Designing a minibinder against a phospholipid-binding domain lipoprotein

The target was a phospholipid-binding domain lipoprotein from Gammaproteobacteria.

Target sequence: MRILLLASFLALPLFLNGCSHIVGAAHEEPVGVDKKERTLGSAIDDEKIEVSALVNIRKASPLLENANISVTSFNGIVLLTGQVQAPDMKALAGEEVRKITRVREVHNELAIQGNASFLTATSDTWLTSKVKTKMMTDMNLDSGRVKVVTEDGVVYIMGLLTQAEAKRASEIARTTGGVQKVVKVVEYIN

Starting binder sequence: SIRDGLISYVMEMGEFFWETIKNDKADKEKLYKIFDKYDAEMLSISRELFIKLFLALADFFKKAKAKPTPKNAEILFAELRKTVEKILQ

This is the structural model for those sequences.
């Protein structure tokens, strides 16, 4: 649900910056791998990781079956966000994800809270939308290289980024109204 | 009112998108001001309503980009307003 909203919102700004992978798909040119961009193969693997991780987590314990857990993967670097009831449930969720083929790292950002949450999905959706739109209008940042995840006012920056790009993305997020905290979940190039 | 604020938000974002199409460049300062101006209204609505307003803006942008003339934009702005007013009735 949240992933679909983010994809829909992201599609609109992509037209503002131009989109090279539409052109590449249509022209039968040799597929060049841009070191700064996620490949199509990696994106398909990430989607498989996200689905498998949710299934495995929910099967691992009755206490995880209905927990508010989101899984985001970028090049096999996996971020877990949401809430679980106990530290051992947080640990169990992380272990189930590490078992998945092609998972390279797990960043377990699950909060230990009861299922009664004061989260507002609208607030996080609006915040993600603002952060991502700001990045898309920044001339020094290719927003297609950055994945933005927001949970309970915390913004997670994911991507295959240089130190300068990660710093710029973090600054944009940090200066966006309503952001409580920024966490970098970045694979660095240089 | 919240309704009036939401109509204003959509029409200002539409204007921003049209200017971006015309100039082939986004005015970042204008975008940031729109976000700051409408934070309270956007935080006060349901996710379902947010999605409906977003989809109306996405449709506007797609059609304006496909035929980027002032005459077409004028038609699309009128259509956008009607759509938003219907969503919010």
């Amino acid at each position: 649900m949240r992933i679909l909203l983010l994809a829909s919102f992201l599609a609109l700004p992509l037209f503002l910056n131009g989109c090279s992978h539409i052109v590449g798909a249509a022209h039968e040119e040799p597929v060049g791998v841009d070191k700064k961009e996620r490949t199509l193969g990696s994106a398909i693997d990430d989607e498989k990781i996200e689905v498998s991780a949710l299934v495995n987590i929910r099967k691992a314990s009755p206490l995880l079956e209905n927990a508010n857990i989101s899984v985001t993967s970028f090049n096999g670097i996996v971020l877990l966000t949401g809430q679980v009831q106990a530290p051992d449930m947080k640990a169990l969720a992380g272990e189930e994800v590490r078992k998945i083929t092609r998972v390279r790292e797990v960043h377990n950002e699950l909060a230990i809270q009861g299922n009664a949450s004061f989260l507002t999905a609208t607030s996080d959706t609006w915040l993600t939308s603002k952060v991502k739109t700001k990045m898309m209008t920044d001339m020094n940042l290719d927003s297609g290289r950055v994945k933005v995840v927001t949970e309970d006012g915390v913004v997670y920056i994911m991507g295959l980024l240089t130190q300068a790009e990660a710093k710029r993305a973090s600054e944009i997020a940090r200066t966006t109204g309503g952001v409580q905290k920024v966490v970098k979940v970045v694979e660095y190039i240089n | 009112s919240i309704r009036d604020g939401l109509i204003s938000y959509v029409m200002e974002m539409g204007e921003f998108f049209w200017e971006t199409i015309k100039n082939d460049k986004a005015d970042k300062e204008k975008l940031y001001k729109i976000f700051d101006k409408y934070d309270a209204e956007m935080l006060s609505i349901s996710r379902e309503l947010f999605i409906k307003l977003f989809l109306a803006l996405a449709d506007f942008f797609k059609k304006a980009k496909a035929k980027p003339t002032p005459k077409n934009a004028e038609i699309l702005f009128a259509e956008l307003r009607k759509t938003v007013e219907k969503i919010l009735q």

All structures and binding outcomes described here were predicted by computer rather than measured.

Step 1. Binder Thr20 to Ala in helix 1 and Lys28 to Glu in helix 2 together decreased predicted affinity. Thr20 had rested against target Leu16, and Lys28 against target Thr137. One mutation shortened a contacting side chain and the other reversed a charge, but the variant could not be placed reliably on the target, and neither could be blamed alone. The starting design remained the parent, the best design so far.

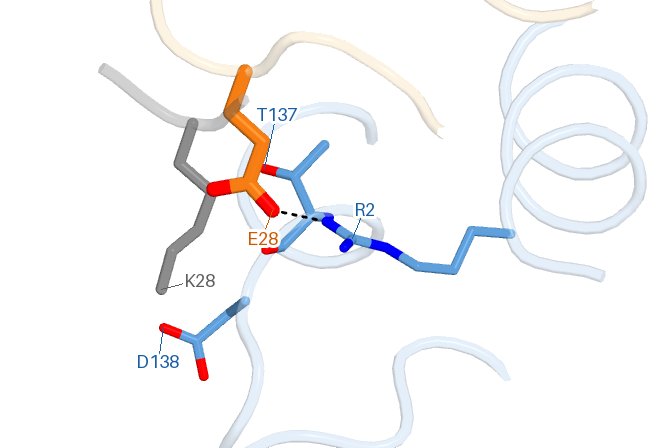
Binder Lys28 to Glu near target Thr137 and Asp138, with the old side chain in gray, the new one in orange and target residues in blue. Each close-up shows one of several predicted models, with close polar atoms joined by dashes; the text goes by what most predictions agree on, which may be fewer bonds.

Step 2. Ala26 to Ile, in a binder loop, and Phe35 to Ala, in helix 2, were strongly disfavored by the calculation. Ala26 had only grazed target Thr137, whereas Phe35 had lain across target Trp126, Lys130 and Thr133. No dependable bound structure emerged. Removing a ring that covered so much of the target helix was the likelier cause, although the pair did not isolate it. Both mutations were dropped.

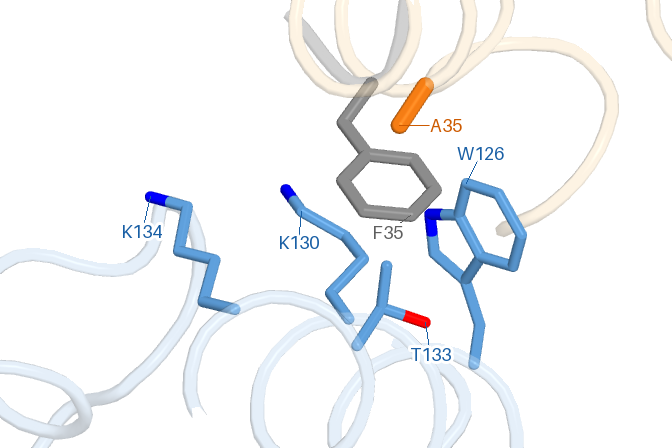
Binder Phe35 to Ala, with target Trp126, Lys130, Thr133 and Lys134.

Step 3. With Leu31 to Ala in helix 2 and Arg47 to Tyr in helix 3, the design was expected to be a much weaker binder. Leu31 had contacted target Thr133. Arg47 had leaned on target Met1 and Leu5 and hydrogen-bonded to the Met1 backbone, while its own backbone bonded to target Thr122. The new complex was too uncertain to show which interactions survived, and the parent was kept.

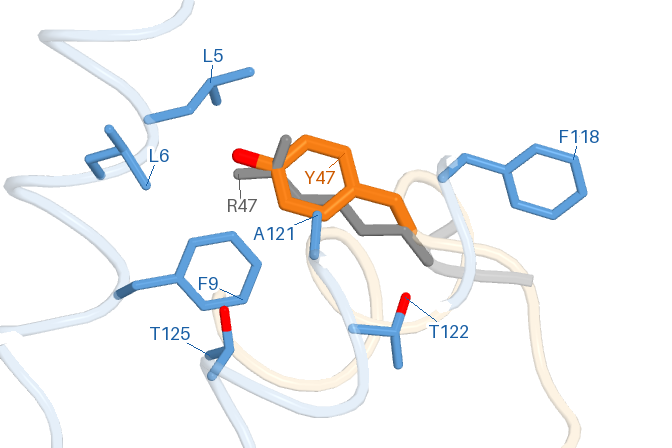
Binder Arg47 to Tyr, with target Leu5, Ala121, Thr122 and Thr125.

Step 4. Arg47 to Gln and Phe54 to Ile, both in helix 3, left predicted affinity about the same. The binder shifted, and Gln47 kept the backbone bond to target Thr122 while meeting Ala121 and hydrogen-bonding to Thr125. Position 54 exchanged target Ser8 and Phe9 for Leu10, Ala11 and Leu14. The arginine's contacts with the target's N-terminus therefore seemed replaceable, but neither mutation was carried forward.

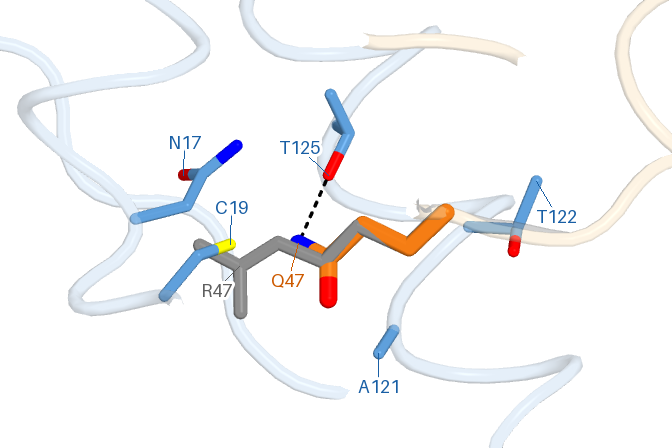
Binder Arg47 to Gln near target Ala121, Thr122 and Thr125, with the old binder superimposed on the new pose.

Step 5. For Leu31 to Val combined with Arg47 to Pro, the predicted effect was negative, and the parent stayed. With no trustworthy placement of the variant, the fate of the old contacts with target Thr133, Met1, Leu5 and Thr122 was unknown. Valine branches close to the backbone and suits helices less well than leucine, while proline lacks a backbone NH to donate. This step alone could not say whether either property mattered.

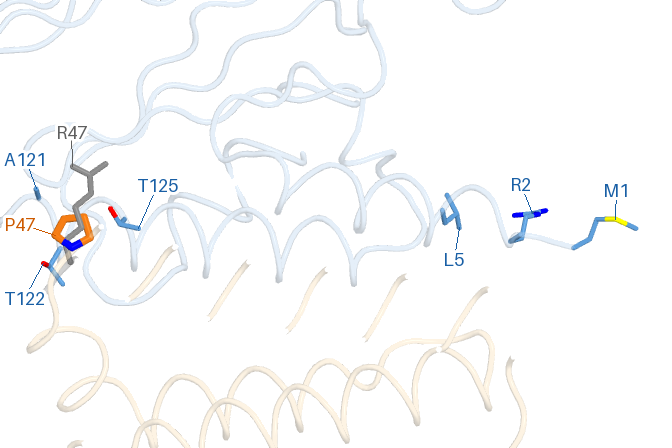
Binder Arg47 to Pro, with target Met1, Leu5, Ala121 and Thr122.

Step 6. Phe54 to Ile alone was essentially neutral in the calculation. The ring had lain against target Ser8 and Phe9, whereas the smaller isoleucine only brushed target Ala11. The binder moved, and its Phe35 gained a contact with target Lys134. Either the ring had contributed little or the rearrangement made up for it. The parent retained Phe54.

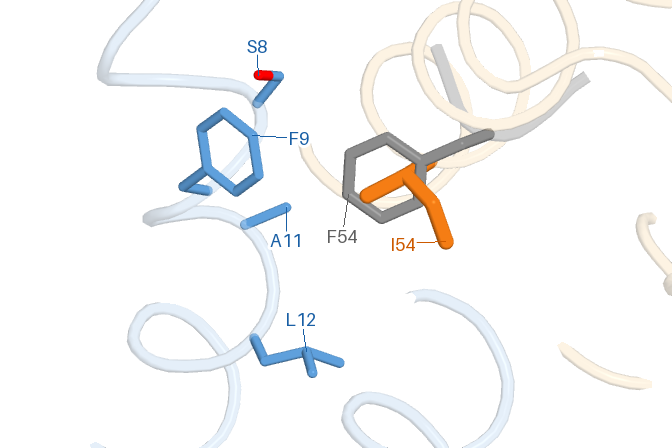
Binder Phe54 to Ile, with target Ser8, Phe9, Ala11 and Leu12.

Step 7. Leu31 to Lys made no appreciable difference to predicted affinity and was not kept. The leucine's contact with target Thr133 disappeared, and the lysine found no lasting partner. As the binder resettled, its Phe17 met target Met136, its Thr20 met target Thr137, and its Tyr32 hydrogen-bonded to that same threonine. Leucine thus appeared dispensable here, perhaps because other contacts compensated.

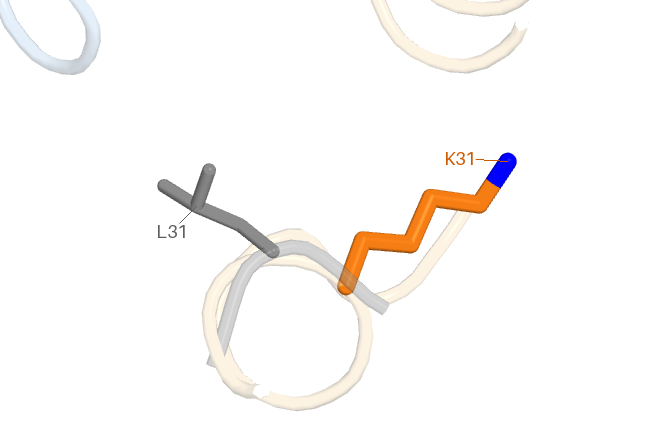
Binder Leu31 to Lys, with the old binder superimposed on the new pose and no target residue near enough to draw.

Step 8. Arg47 to Pro, this time alone, increased predicted affinity and gave a new parent. Position 47 gave up its former contacts and settled against target Ala121. In the shifted complex, binder Thr20, Phe35 and Phe54 gained target Thr137, Lys134 and Ser129, respectively. Proline is often comfortable at the start of a helix, and its nonpolar ring may have helped the binder seat along the target helix. The comparison also pointed to Val31 as the liability in step 5, at least alongside proline.

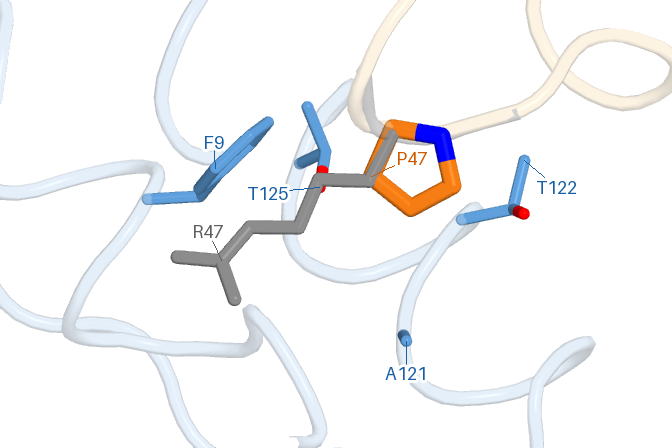
Binder Arg47 to Pro near target Phe9, Ala121, Thr122 and Thr125, with the old binder superimposed on the new pose.

Step 9. Phe17 to Met in helix 1 and Tyr32 to Asp in helix 2 were strongly favored by the calculation, and both entered the parent. Tyr32 had simply rested against target Lys134, whereas Asp32 formed a salt bridge with it. Phe17 had pressed on target Thr133 and Thr137, while the flexible Met17 touched these and Met136 only lightly. Binder Met13 took over from Leu31 against target Thr133. The new charge pair was an appealing explanation, but neither mutation was tested alone.

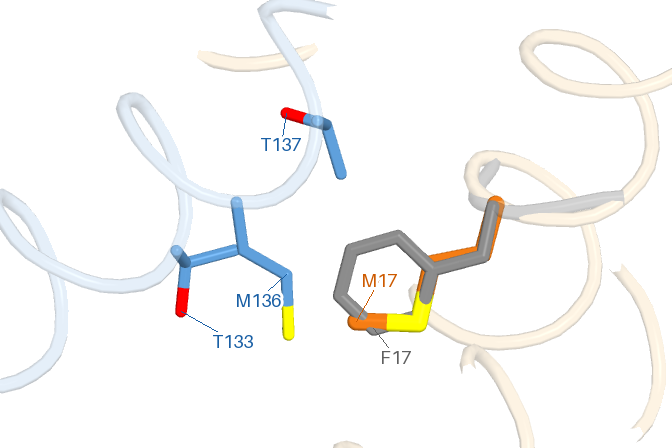
Binder Phe17 to Met near target Thr133, Met136 and Thr137, with the old binder superimposed on the new pose.

Step 10. The predicted effect of Asp24 to Gly, in the loop after helix 1, was negligible. Aspartate and glycine alike only skimmed target Met139, suggesting that neither the charge nor the side chain did much at this edge of the interface. The parent was unchanged.

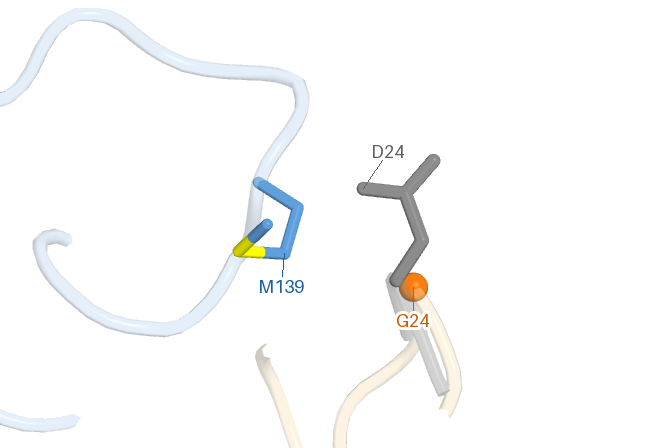
Binder Asp24 to Gly, with target Met139.

Step 11. With Ile51 to Trp in helix 3, the variant was expected to bind about as well as the parent. Isoleucine had contacted target Cys19, and the much larger indole lay against target Thr125 and Thr128 instead. There was apparently room for the bulk, but it seemed only to trade one surface for another, and Ile51 stayed.

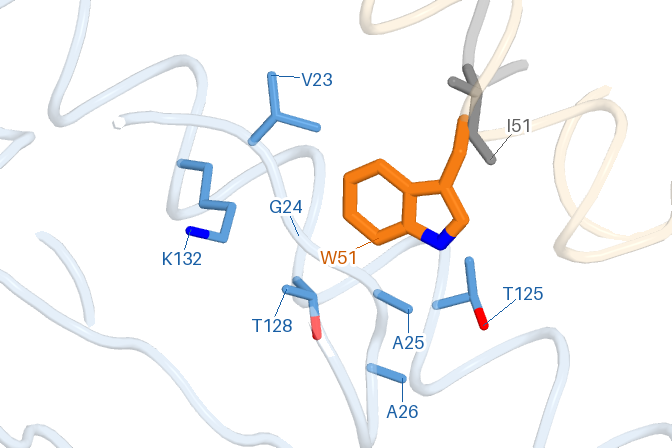
Binder Ile51 to Trp, with target Thr125, Thr128 and Lys132.

Step 12. Asp24 to Tyr in the loop and Lys62 to Asn in helix 3 were neither favored nor disfavored by the calculation. Tyrosine turned the glancing contact with target Met139 into closer packing. The binder shifted, and position 62 went from grazing target His27 to grazing target Asn17. As in step 10, the periphery seemed to matter little, and both mutations were set aside.

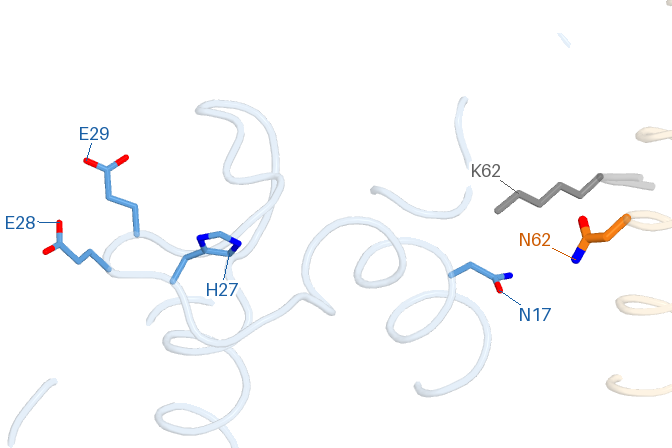
Binder Lys62 to Asn, with target Asn17, His27, Glu28 and Glu29.

Step 13. Asp39 to Asn in helix 2 and Phe50 to Ile in helix 3 had a positive predicted effect, and this variant became the parent. Asn39 preserved the hydrogen bond to target Trp126 but gave up the salt bridge to target Lys130. Ile50 still covered target Thr125 and Trp126, and exchanged Ser129 for Thr122. Binder Met17, Pro47 and Ile51 gained packing against target Thr137, Thr122 and Thr125, respectively, while binder Ala26 left Thr137. The smaller residue at 50 may have allowed a closer fit, though the credit belonged to the pair.

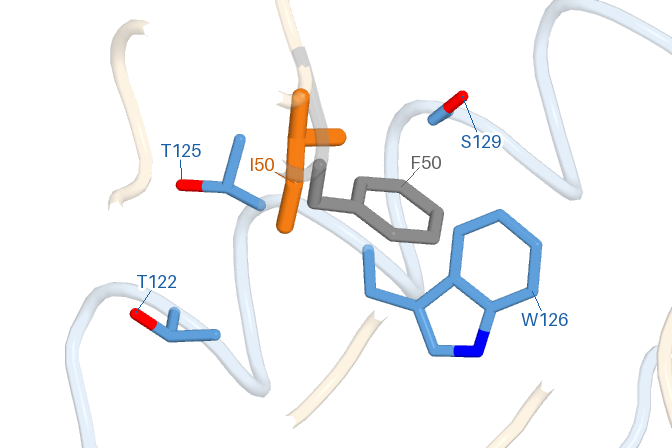
Binder Phe50 to Ile, with target Thr122, Thr125, Trp126 and Ser129.

Step 14. After Ile51 to Glu, predicted affinity held roughly steady. Isoleucine had nestled against target Phe15, Leu16 and Thr125, while glutamate kept only a faint contact with Thr125. The contacts did not explain why losing this nonpolar packing cost so little. The mutation was not retained.

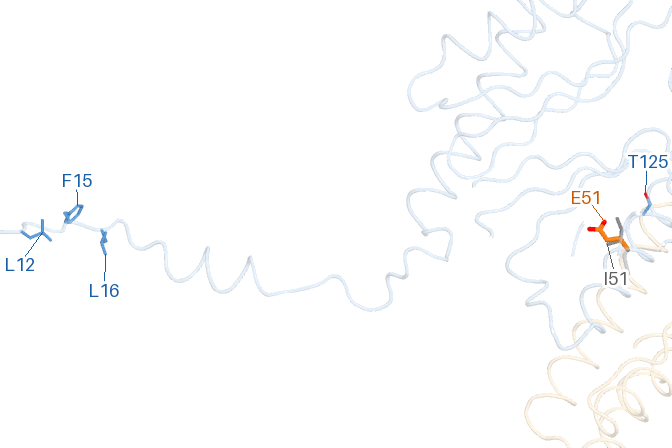
Binder Ile51 to Glu, with target Leu12, Phe15, Leu16 and Thr125.

Step 15. Pro47 to Leu, together with Lys86 to Ile in helix 4, left the expected binding strength much as it was, so the parent stood. Leucine kept proline's contacts with target Ala121 and Thr125 but not Thr122, which also lost its hydrogen bond with the binder's Ile45 backbone and its contact with binder Ile50. Position 86 had no consistent target partner in either form. Nonpolar packing at 47 may thus have mattered more than proline's particular geometry.

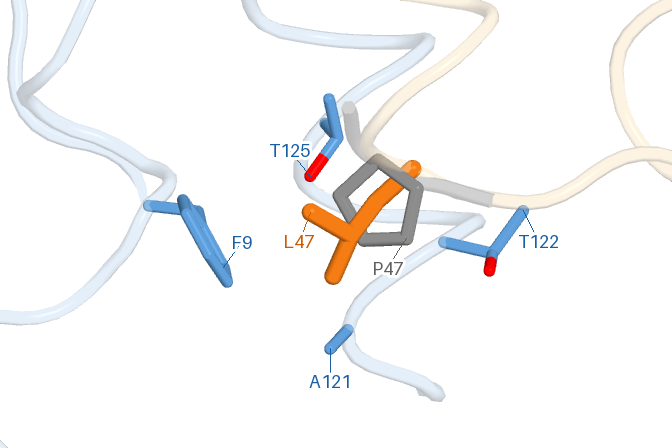
Binder Pro47 to Leu, with target Ala121, Thr122 and Thr125.

Step 16. Phe61 to Trp in helix 3 had little predicted effect. Both rings lay against target Met136 and Thr137, and tryptophan also reached target Met139, but binder Met13 lost its contact with target Thr133. The gain and loss may have cancelled, and the parent kept Phe61.

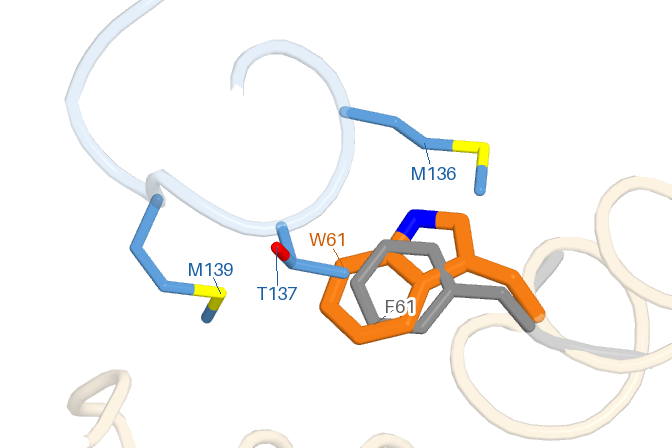
Binder Phe61 to Trp, with target Met136, Thr137 and Met139.

Step 17. Asn39 to Thr, with Leu55 to Arg in helix 3, came out about level with the parent in the calculation and was not adopted. Threonine maintained the hydrogen bond to target Trp126, suggesting that a hydroxyl could stand in for the amide. Leu55 had scarcely reached target Leu12, and arginine made no persistent contact. Binder Leu43 gained target Thr122 without evident benefit.

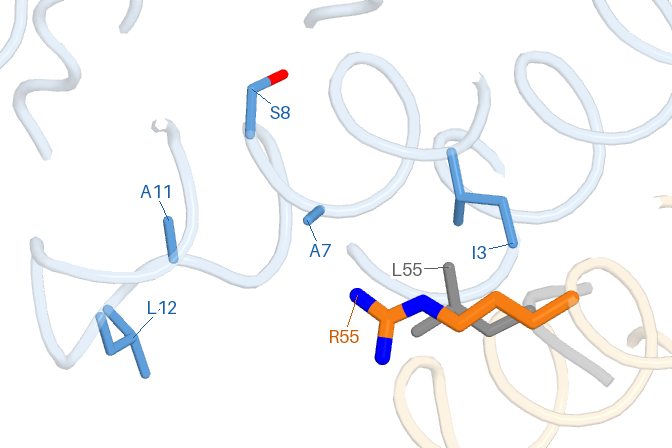
Binder Leu55 to Arg, with target Ser8, Ala11 and Leu12.

The best design overall came from step 13 and was expected to be a far stronger binder than the start, with a confidently modelled interface. It carried Phe17 to Met, Tyr32 to Asp, Asp39 to Asn, Arg47 to Pro and Phe50 to Ile.

Final binder sequence: SIRDGLISYVMEMGEFMWETIKNDKADKEKLDKIFDKYNAEMLSISPELIIKLFLALADFFKKAKAKPTPKNAEILFAELRKTVEKILQ

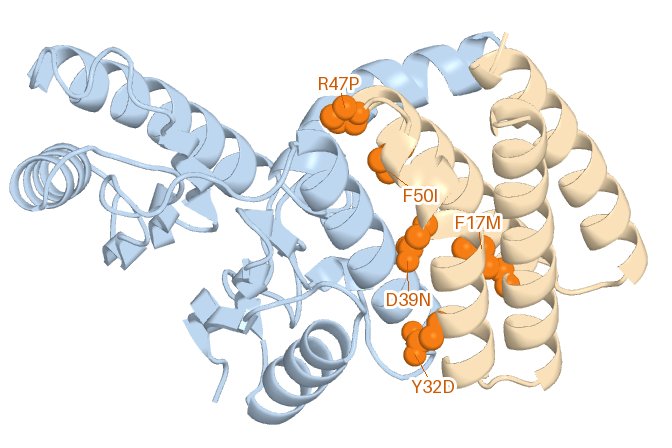
The whole final complex, with the target in pale blue, the binder in pale orange and side chains that differ from the start as orange spheres.

The predictions favored a binder seated along the target helix from Ala121 to Asp138. At the center, the binder's aromatic Phe35 spanned target Trp126, Lys130, Thr133 and Lys134. Binder Tyr9, Met42, Leu43 and Ile50 gave target Trp126 a largely nonpolar surround, and a small polar residue at binder position 39, Asn or Thr, hydrogen-bonded to it. Near target Ala121 and Thr125, the calculation favored nonpolar Pro or Leu at binder position 47, and Ile at 50 when introduced with Asn39. Toward the other end it favored an acidic residue at 32, facing target Lys134, together with Met at 17. There, binder Lys28 also paired with target Asp138, and an aromatic ring at binder position 61 covered target Met136 and Thr137.

The predictions argued against replacing binder Phe35 with Ala, reversing the charge at 28, or placing Val at 31 or Tyr at 47, although each was seen only alongside a second mutation. Extra bulk at binder positions 24, 51 and 61 brought no predicted gain, and neither did the changes tried at 55, 62 and 86.